Student: The target is Protein MIX23 from Ascidiacea, and the binder is an 81-residue minibinder.

Target sequence: MAAPLGNVSLCQDFSQFMEKLKENRTTDDRIIYELNTTIPTTSFAANVNVTEKCKSLFDMVLATHSLRNQAINQCIEIQAAKTKVLKDQRDKDPEDYKVRKQLGREQTTLRLFQQELTIENIVQERAKKAFYERCRNYYTPTNAS

Starting design: MSEREKLLLKILKNFMIKYNENPDSDDKIEESEVLKIMKDGGGDLKKMYKGFLKLKDKYKDDDVEEHQDLYVRQFKYVVDN

Predicted structure:
């Protein structure tokens, strides 16, 4: 069974998490496609309708970006907590090879999630830039992030 | 250095750190090798990716191959997007 993005169970397997994250990121491509095919660049017809369409598309951008941010940060928090527990265990028994090996694995997973958050910022700025360039004459978001 | 180049360098450094943590390895990746990849790329992200693939081939480690592959996938994604 495939857990959806945002389910904490995905944090246990970075590769499965990435499958769901990449699937969700295709929503940005679909929104950009709709922008490019439905929002006129110079038309004066139906300006109110275009403004409402731009607002609707931006709301979808915010929603999907918020979900991805929440999902990545959730896993960072979980992995950081796991790492802390293992560090405490290592401090109590520095010679326990099983703890040292597990700590190394969890630290690597934490670094992967942290790097993915930075990558996500680039992905989100790309989508927002495409939105602003197409909708700037029709709709200016008051709460862009 | 661009925002993307800074991220790519971070990914390379994390690859280096993970490889150098391996107790079974007799060698270590030097930071100068990582920096050379960025320098040789000269702002061309695809050249940097090719350099990363050569680095991975040189320091392939079956014990951490899964993590090595994940770093390469992250790097490629940044290059492609």
């Amino acid at each position: 069974m495939a857990a959806p993005l945002g389910n904490v169970s995905l944090c246990q397997d970075f590769s499965q998490f990435m499958e769901k994250l990449k699937e969700n990121r295709t929503t940005d491509d679909r929104i950009i496609y709709e922008l490019n095919t439905t929002i006129p660049t110079t038309s004066f017809a139906a300006n109110v309708n275009v403004t409402e369409k731009c607002k609707s598309l931006f709301d979808m951008v915010l929603a999907t970006h918020s979900l991805r941010n929440q999902a990545i940060n959730q896993c960072i928090e979980i992995q950081a907590a796991k790492t802390k527990v293992l560090k405490d265990q290592r401090d109590k028994d520095p010679e326990d090879y099983k703890v040292r090996k597990q700590l190394g694995r969890e630290q690597t997973t934490l670094r992967l999630f942290q790097q993915e958050l930075t990558i996500e910022n680039i992905v989100q700025e790309r989508a927002k830039k495409a939105f602003y360039e197409r909708c700037r004459n029709y709709y200016t978001p008051t709460n862009a992030s | 250095m661009s925002e993307r180049e800074k991220l790519l360098l971070k990914i390379l450094k994390n690859f280096m750190i993970k490889y150098n943590e391996n107790p079974d390895s007799d060698d270590k990746i030097e930071e100068s090798e990582v920096l050379k990849i960025m320098k040789d790329g000269g702002g061309d992200l695809k050249k940097m990716y090719k350099g990363f693939l050569k680095l991975k081939d040189k320091y392939k480690d079956d014990d951490v191959e899964e993590h090595q592959d994940l770093y390469v996938r992250q790097f490629k994604y940044v290059v492609d997007n």

How does the binder sit?

Tutor: The structures and binding effects here are all computed predictions, not measurements. The binder lays helices 1 and 4 against a helical face of the target. From helix 1, L7, N14, K18 and E21 meet the target between T108 and I119. From helix 4, H67, L70, Y71, Q74, Y77 and V78 line that same stretch and also reach target F14 and R25. Each trial alters the template, meaning the best design so far.

Student: Binder H67 rests against target T108. What does H67→N do?

Tutor: It is computed to be unfavorable, and the binder can no longer be placed reliably. The smaller amide may cover the threonine less well than the ring does.

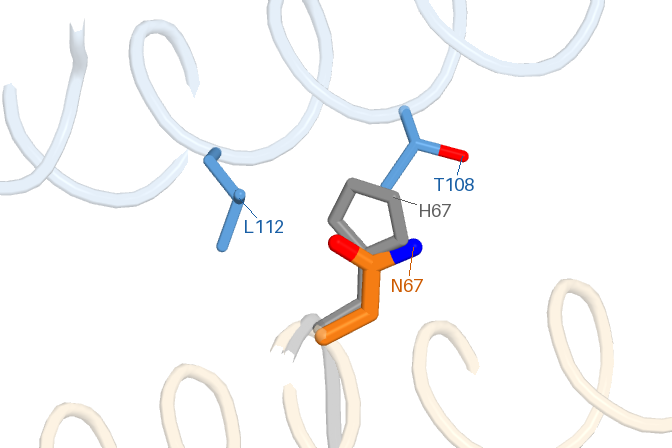
H67→N overlaid on the template's pose near target T108 and L112, with the old side chain gray, the new one orange and target residues blue. The close-ups each come from a single predicted structure, whose polar contacts are dashed; only those that persist from model to model count as bonds in the text.

Student: Binder N14 touches target Q115 and hydrogen-bonds to it. How about N14→F?

Tutor: That mutation is computed to be unfavorable, with no dependable binding arrangement. Phenylalanine adds bulk and cannot replace the amide's hydrogen bond, either of which could matter.

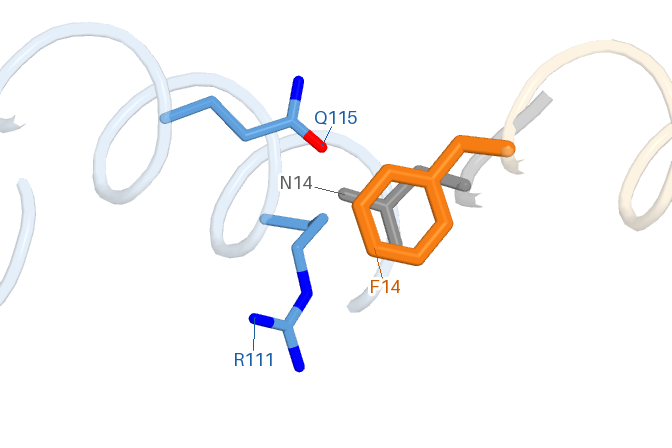
N14→F beside target R111 and Q115.

Student: And I17→D, where the binder's isoleucine only grazes target R111?

Tutor: It is computed to be about neutral, so the template stays. D17 finds no lasting partner. Binder L7, K10 and I11 gain contact with target Q115, while N14 loses its hold there and E21 loses its salt bridge to target R111. The gains and losses may offset each other.

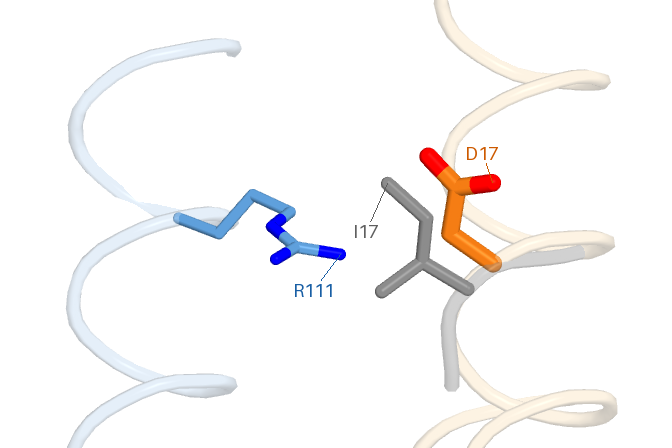
I17→D beside target R111.

Student: Binder Q74 hydrogen-bonds to target Q115, E116 and the L112 backbone, and touches I119. What happens with Q74→I?

Tutor: The swap is computed to be unfavorable, and the binder's placement becomes uncertain. Isoleucine's side chain cannot make those hydrogen bonds, which is the likely cost.

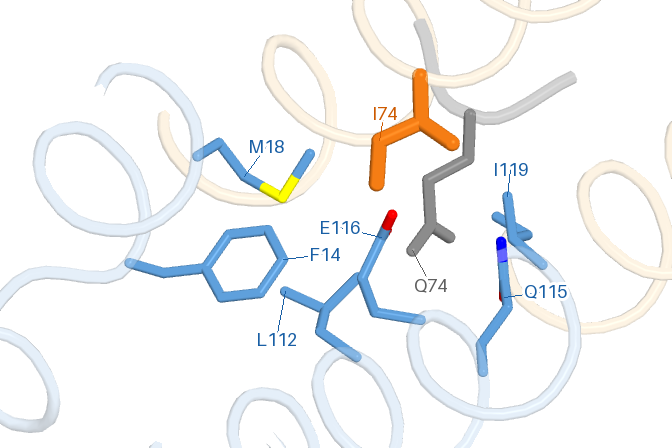
Q74→I among target F14, M18, L112, Q115, E116 and I119.

Student: What about L70→I? The binder's leucine nestles against target F14 and L112.

Tutor: This is computed to be unfavorable, yielding no trustworthy complex. Both side chains are hydrophobic and equal in size, so shape probably matters: isoleucine branches closer to the backbone.

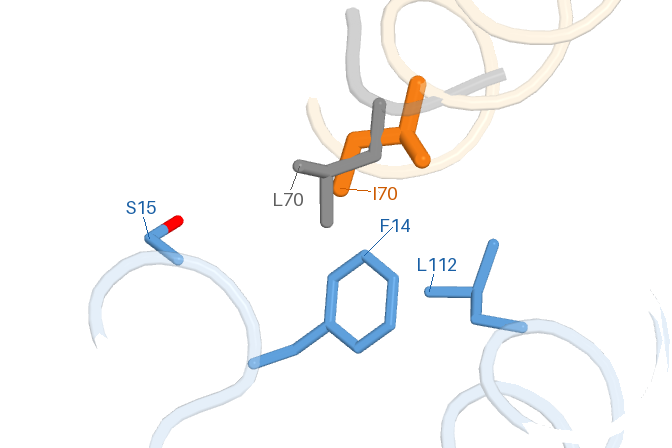
L70→I near target F14, S15 and L112.

Student: Back at binder Q74, with its hydrogen bonds to target L112, Q115 and E116, how does Q74→K fare?

Tutor: Lysine is computed to be unfavorable, and no clear docking emerges. It could in principle pair with target E116, but it only donates hydrogen bonds. The site may need an amide, which also accepts them.

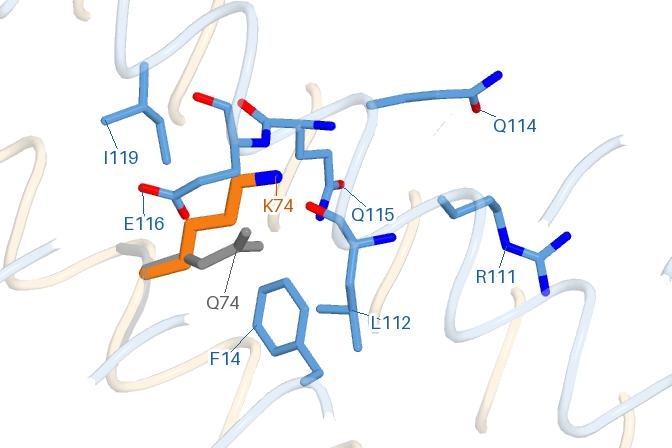
Q74→K overlaid on the template's pose among target F14, R111, L112, Q114, Q115, E116 and I119.

Student: Binder V78 leans on target I119. What does V78→S give?

Tutor: The result is computed to be unfavorable, with the interface left unresolved. A small polar serine presumably makes a poorer neighbor for that hydrophobic side chain.

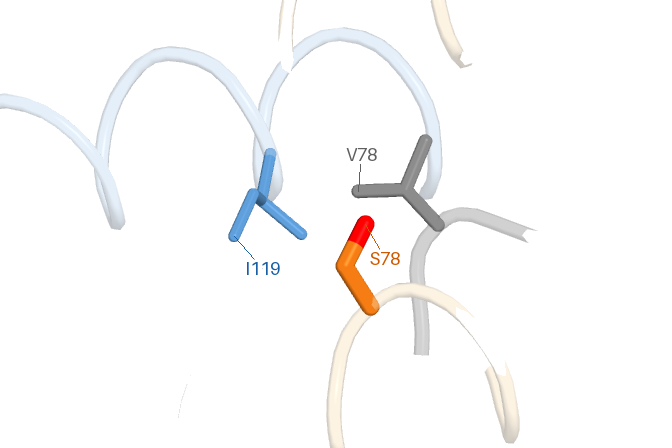
V78→S beside target I119.

Student: How about N14→L, replacing the binder amide that bonds to target Q115?

Tutor: Leucine is computed to be unfavorable, again without a reliable placement. It is much nearer asparagine's size than phenylalanine is, so lost polarity looks a better explanation for both results than bulk alone.

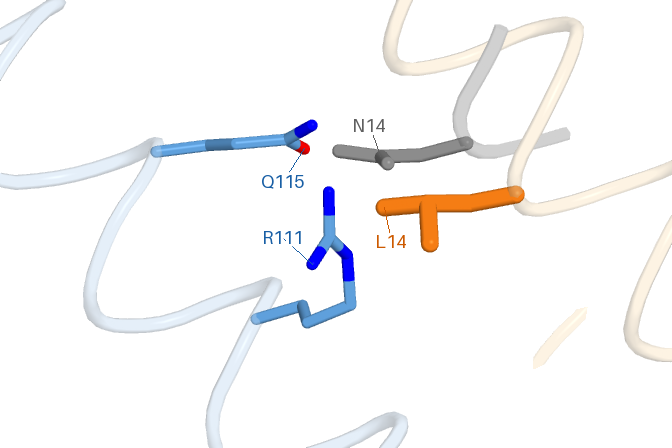
N14→L beside target R111 and Q115.

Student: Binder L7 lies against target T118 and I119. What comes of L7→A?

Tutor: It is computed to be strongly favorable and becomes the template. A7 makes a backbone hydrogen bond to target Q115. Over on helix 4, binder L70 gains contact with target S15, and binder R73 with target M18. Removing the leucine's bulk may let both helices settle better, which suggests that a side chain can touch the target and still be in the way.

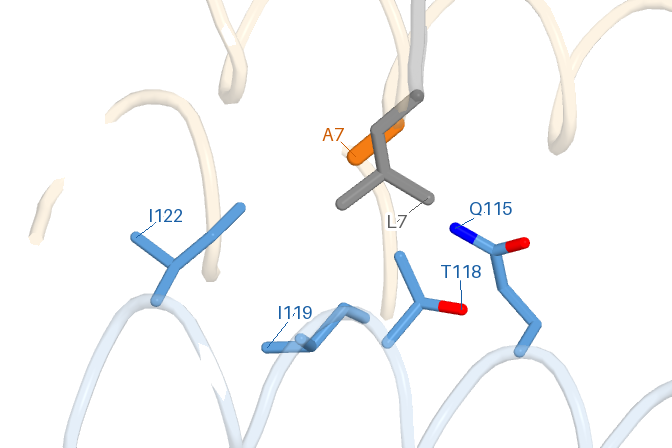
L7→A near target Q115, T118, I119 and I122.

Student: In this template, binder Q74 hydrogen-bonds to target E116 and the L112 backbone, and touches Q115 and I119. What about Q74→M?

Tutor: That is computed to be strongly unfavorable. Methionine fits against target L112, Q115 and I119, but without the hydrogen bonds. Binder L70 also loses target S15, and binder R73 loses target S15 and M18. Taken with isoleucine and lysine, this suggests that filling the space cannot substitute for glutamine's amide.

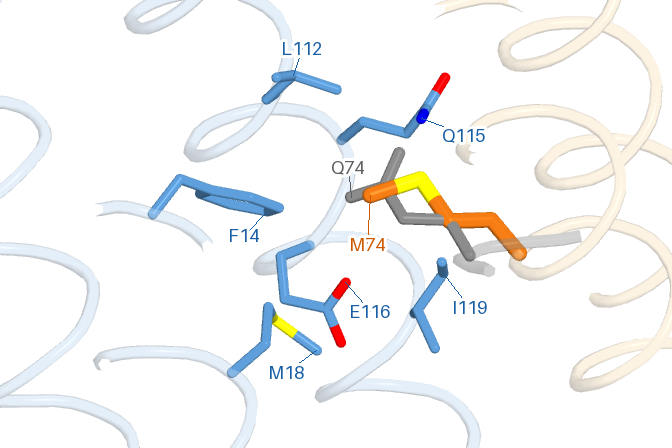
Q74→M among target F14, M18, L112, Q115, E116 and I119.

Student: Binder R73 hydrogen-bonds to target S15 and lies along M18. How does R73→Y do?

Tutor: Tyrosine is computed to be unfavorable. It keeps contact with target M18, but the bond to S15 goes, as does binder L70's contact with that serine. The rigid ring probably cannot position a polar group as arginine does.

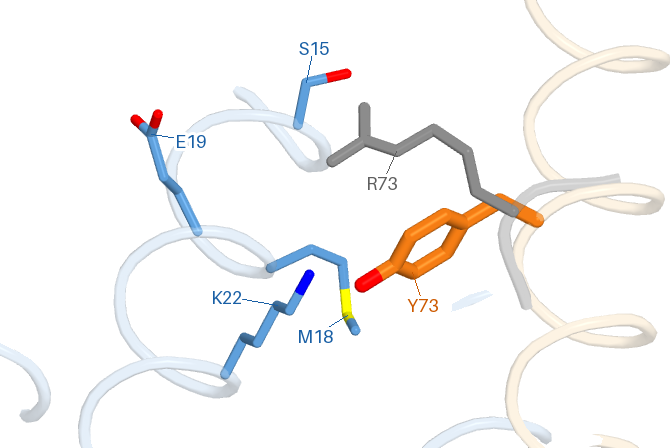
R73→Y near target S15, M18, E19 and K22.

Student: Binder R4 touches target I122 and sits near target R126, another positive charge. What does R4→A do?

Tutor: The mutation is computed to be unfavorable. Alanine removes the like charge but only brushes target I122, so lost packing may outweigh any relief from repulsion.

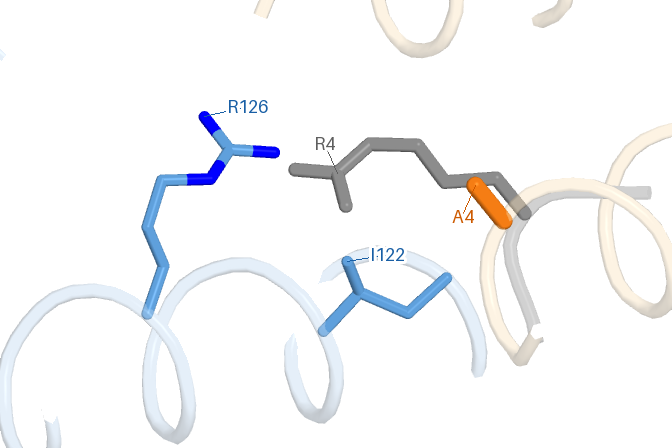
R4→A beside target I122 and R126.

Student: And R4→M, at that same spot by target I122 and R126?

Tutor: This one is computed to be strongly unfavorable. Methionine lies against target R126 instead of I122, while binder R73 loses target M18 and binder Y77 loses target V123. Both replacements weaken the contact with target I122, a plausible shared cause, and methionine seems to disturb helix 4 as well.

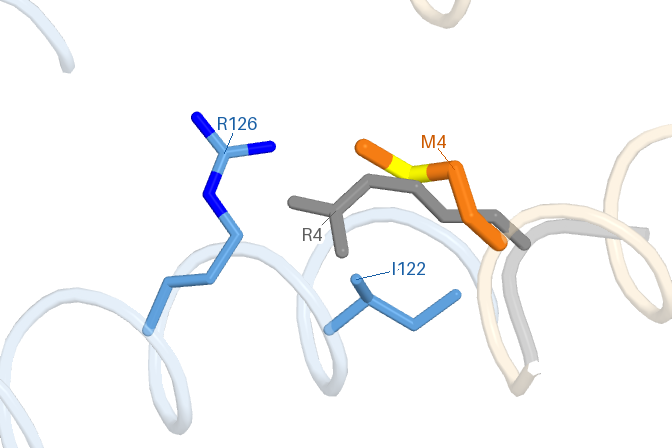
R4→M beside target I122 and R126.

Student: Binder E21 forms a salt bridge with target R111. What follows from E21→Q?

Tutor: Removing the charge is computed to be unfavorable. Glutamine hardly reaches the arginine despite its similar shape, so electrostatic attraction probably holds this pair together.

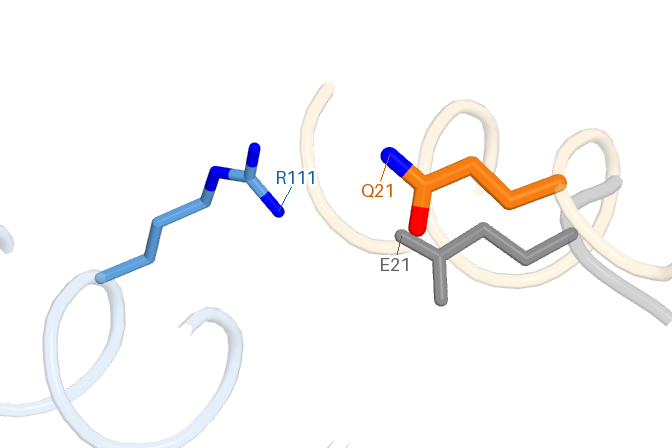
E21→Q beside target R111.

Student: N81, at the binder's tail, has a backbone hydrogen bond to target R126. How about N81→D?

Tutor: It is computed to be unfavorable, even though aspartate forms a salt bridge with that arginine. The contacts do not explain this result.

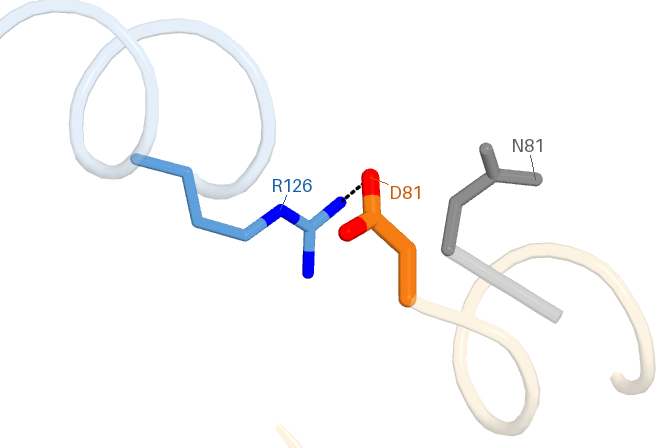
N81→D beside target R126.

Student: What does R73→Q do, where the binder's arginine meets target S15 and M18?

Tutor: Glutamine is computed to be unfavorable. It holds no consistent contact with the target, and binder L70 parts from target S15. Though polar, it may be too short to span the gap.

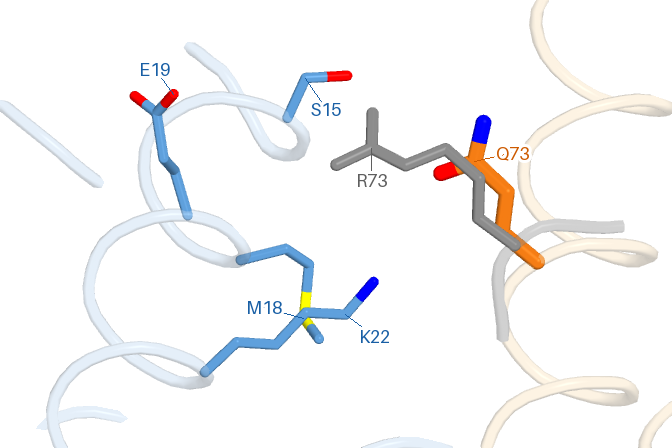
R73→Q near target S15, M18, E19 and K22.

Student: And R73→S, replacing that same partner of target S15 and M18?

Tutor: Serine, too, is computed to be unfavorable. It merely skims target K22, and binder L70 again loses target S15. Every replacement here gives up the hydrogen bond to that residue, pointing to a need for arginine's long reach and polar tip together.

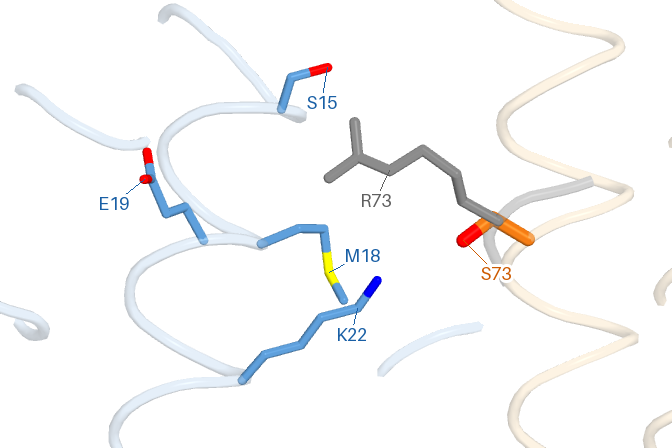
R73→S near target S15, M18, E19 and K22.

Student: Binder H67 still rests on target T108. What happens with H67→L?

Tutor: The change is computed to be strongly unfavorable, leaving no credible bound arrangement. Neither polar asparagine nor hydrophobic leucine stands in for histidine, so its combination of a flat ring and polar nitrogens may be what suits this site.

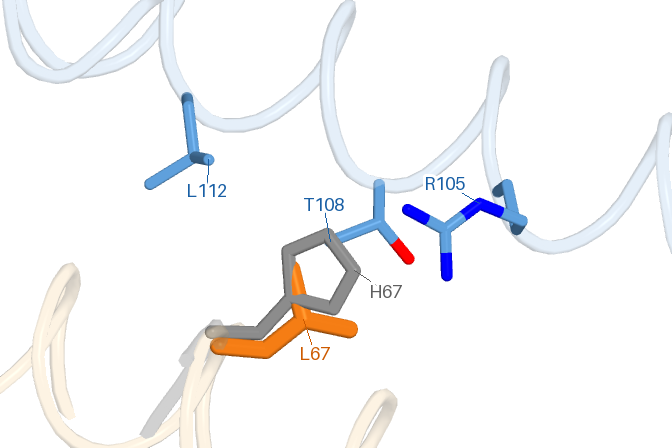
H67→L overlaid on the template's pose near target R105, T108 and L112.

Student: Binder K18 touches target T108 and hydrogen-bonds to it. How does K18→S fare?

Tutor: It is computed to be favorable and joins A7 in the template. Serine keeps both interactions with target T108 and adds a hydrogen bond to target R111. Binder K10 and N22 gain hydrogen bonds to target T118 and K101 respectively, and binder P23 meets target Y97, although binder Y77 loses target V123. The shorter side chain may let helix 1 and the following loop draw closer.

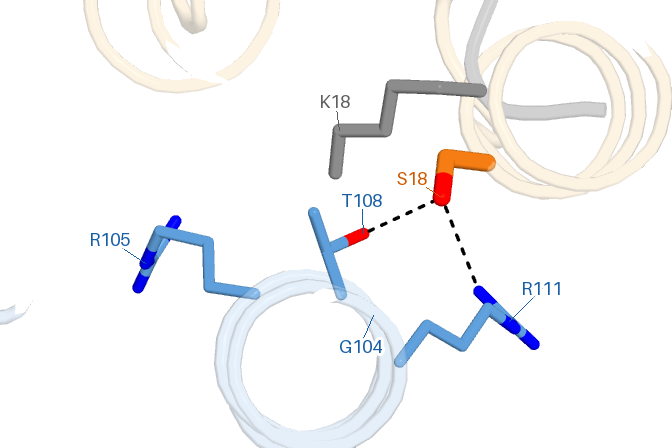
K18→S near target G104, R105, T108 and R111.

Student: Which design is best overall?

Tutor: The one carrying L7→A + K18→S, which is computed to be strongly favorable relative to the start and has a confidently predicted interface.

Final design: MSEREKALLKILKNFMISYNENPDSDDKIEESEVLKIMKDGGGDLKKMYKGFLKLKDKYKDDDVEEHQDLYVRQFKYVVDN

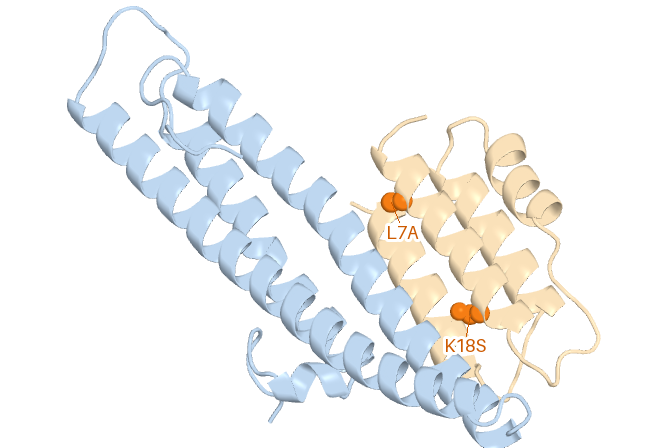
The whole final complex, with the target pale blue, the binder pale orange and the side chains from L7→A + K18→S as orange spheres.

Student: So what does this target want from a binder?

Tutor: The predictions favor a helix 4 that combines hydrophobic cover with well-placed polar groups. Binder L70, Y71, Y77 and V78 cover the patch formed by target F14, L112 and I119, although Y71 and Y77 are never varied. Among them, binder position 74 does best as glutamine, bonding to target Q115, E116 and the L112 backbone. Histidine is preferred at binder 67, against target R105, T108 and T109. Arginine is preferred at binder 73, where it reaches target S15 and M18 and, in the final design, forms a salt bridge with target E19.

On helix 1, the predictions favor small side chains at 7 and 18, alanine and serine respectively, along with asparagine at 14 for target Q115 and a negative charge at 21 for target R111. Arginine at binder 4 outranks both alternatives, though it is not among the final design's main contacts. In the binder's loops, D24 and D63 pair with target K101, but no trial tests their contribution.

For predicted binding, avoid hydrophobic replacements for the amides at binder 14 and 74, lysine at 74, isoleucine at 70, serine at 78 and aspartate at 81. Smaller is not better everywhere, since trimming binder 4 or 73 is computed to be unfavorable. The predictions favor removing bulk where it seems to crowd the interface while keeping the side chains whose shape and hydrogen bonds match the target.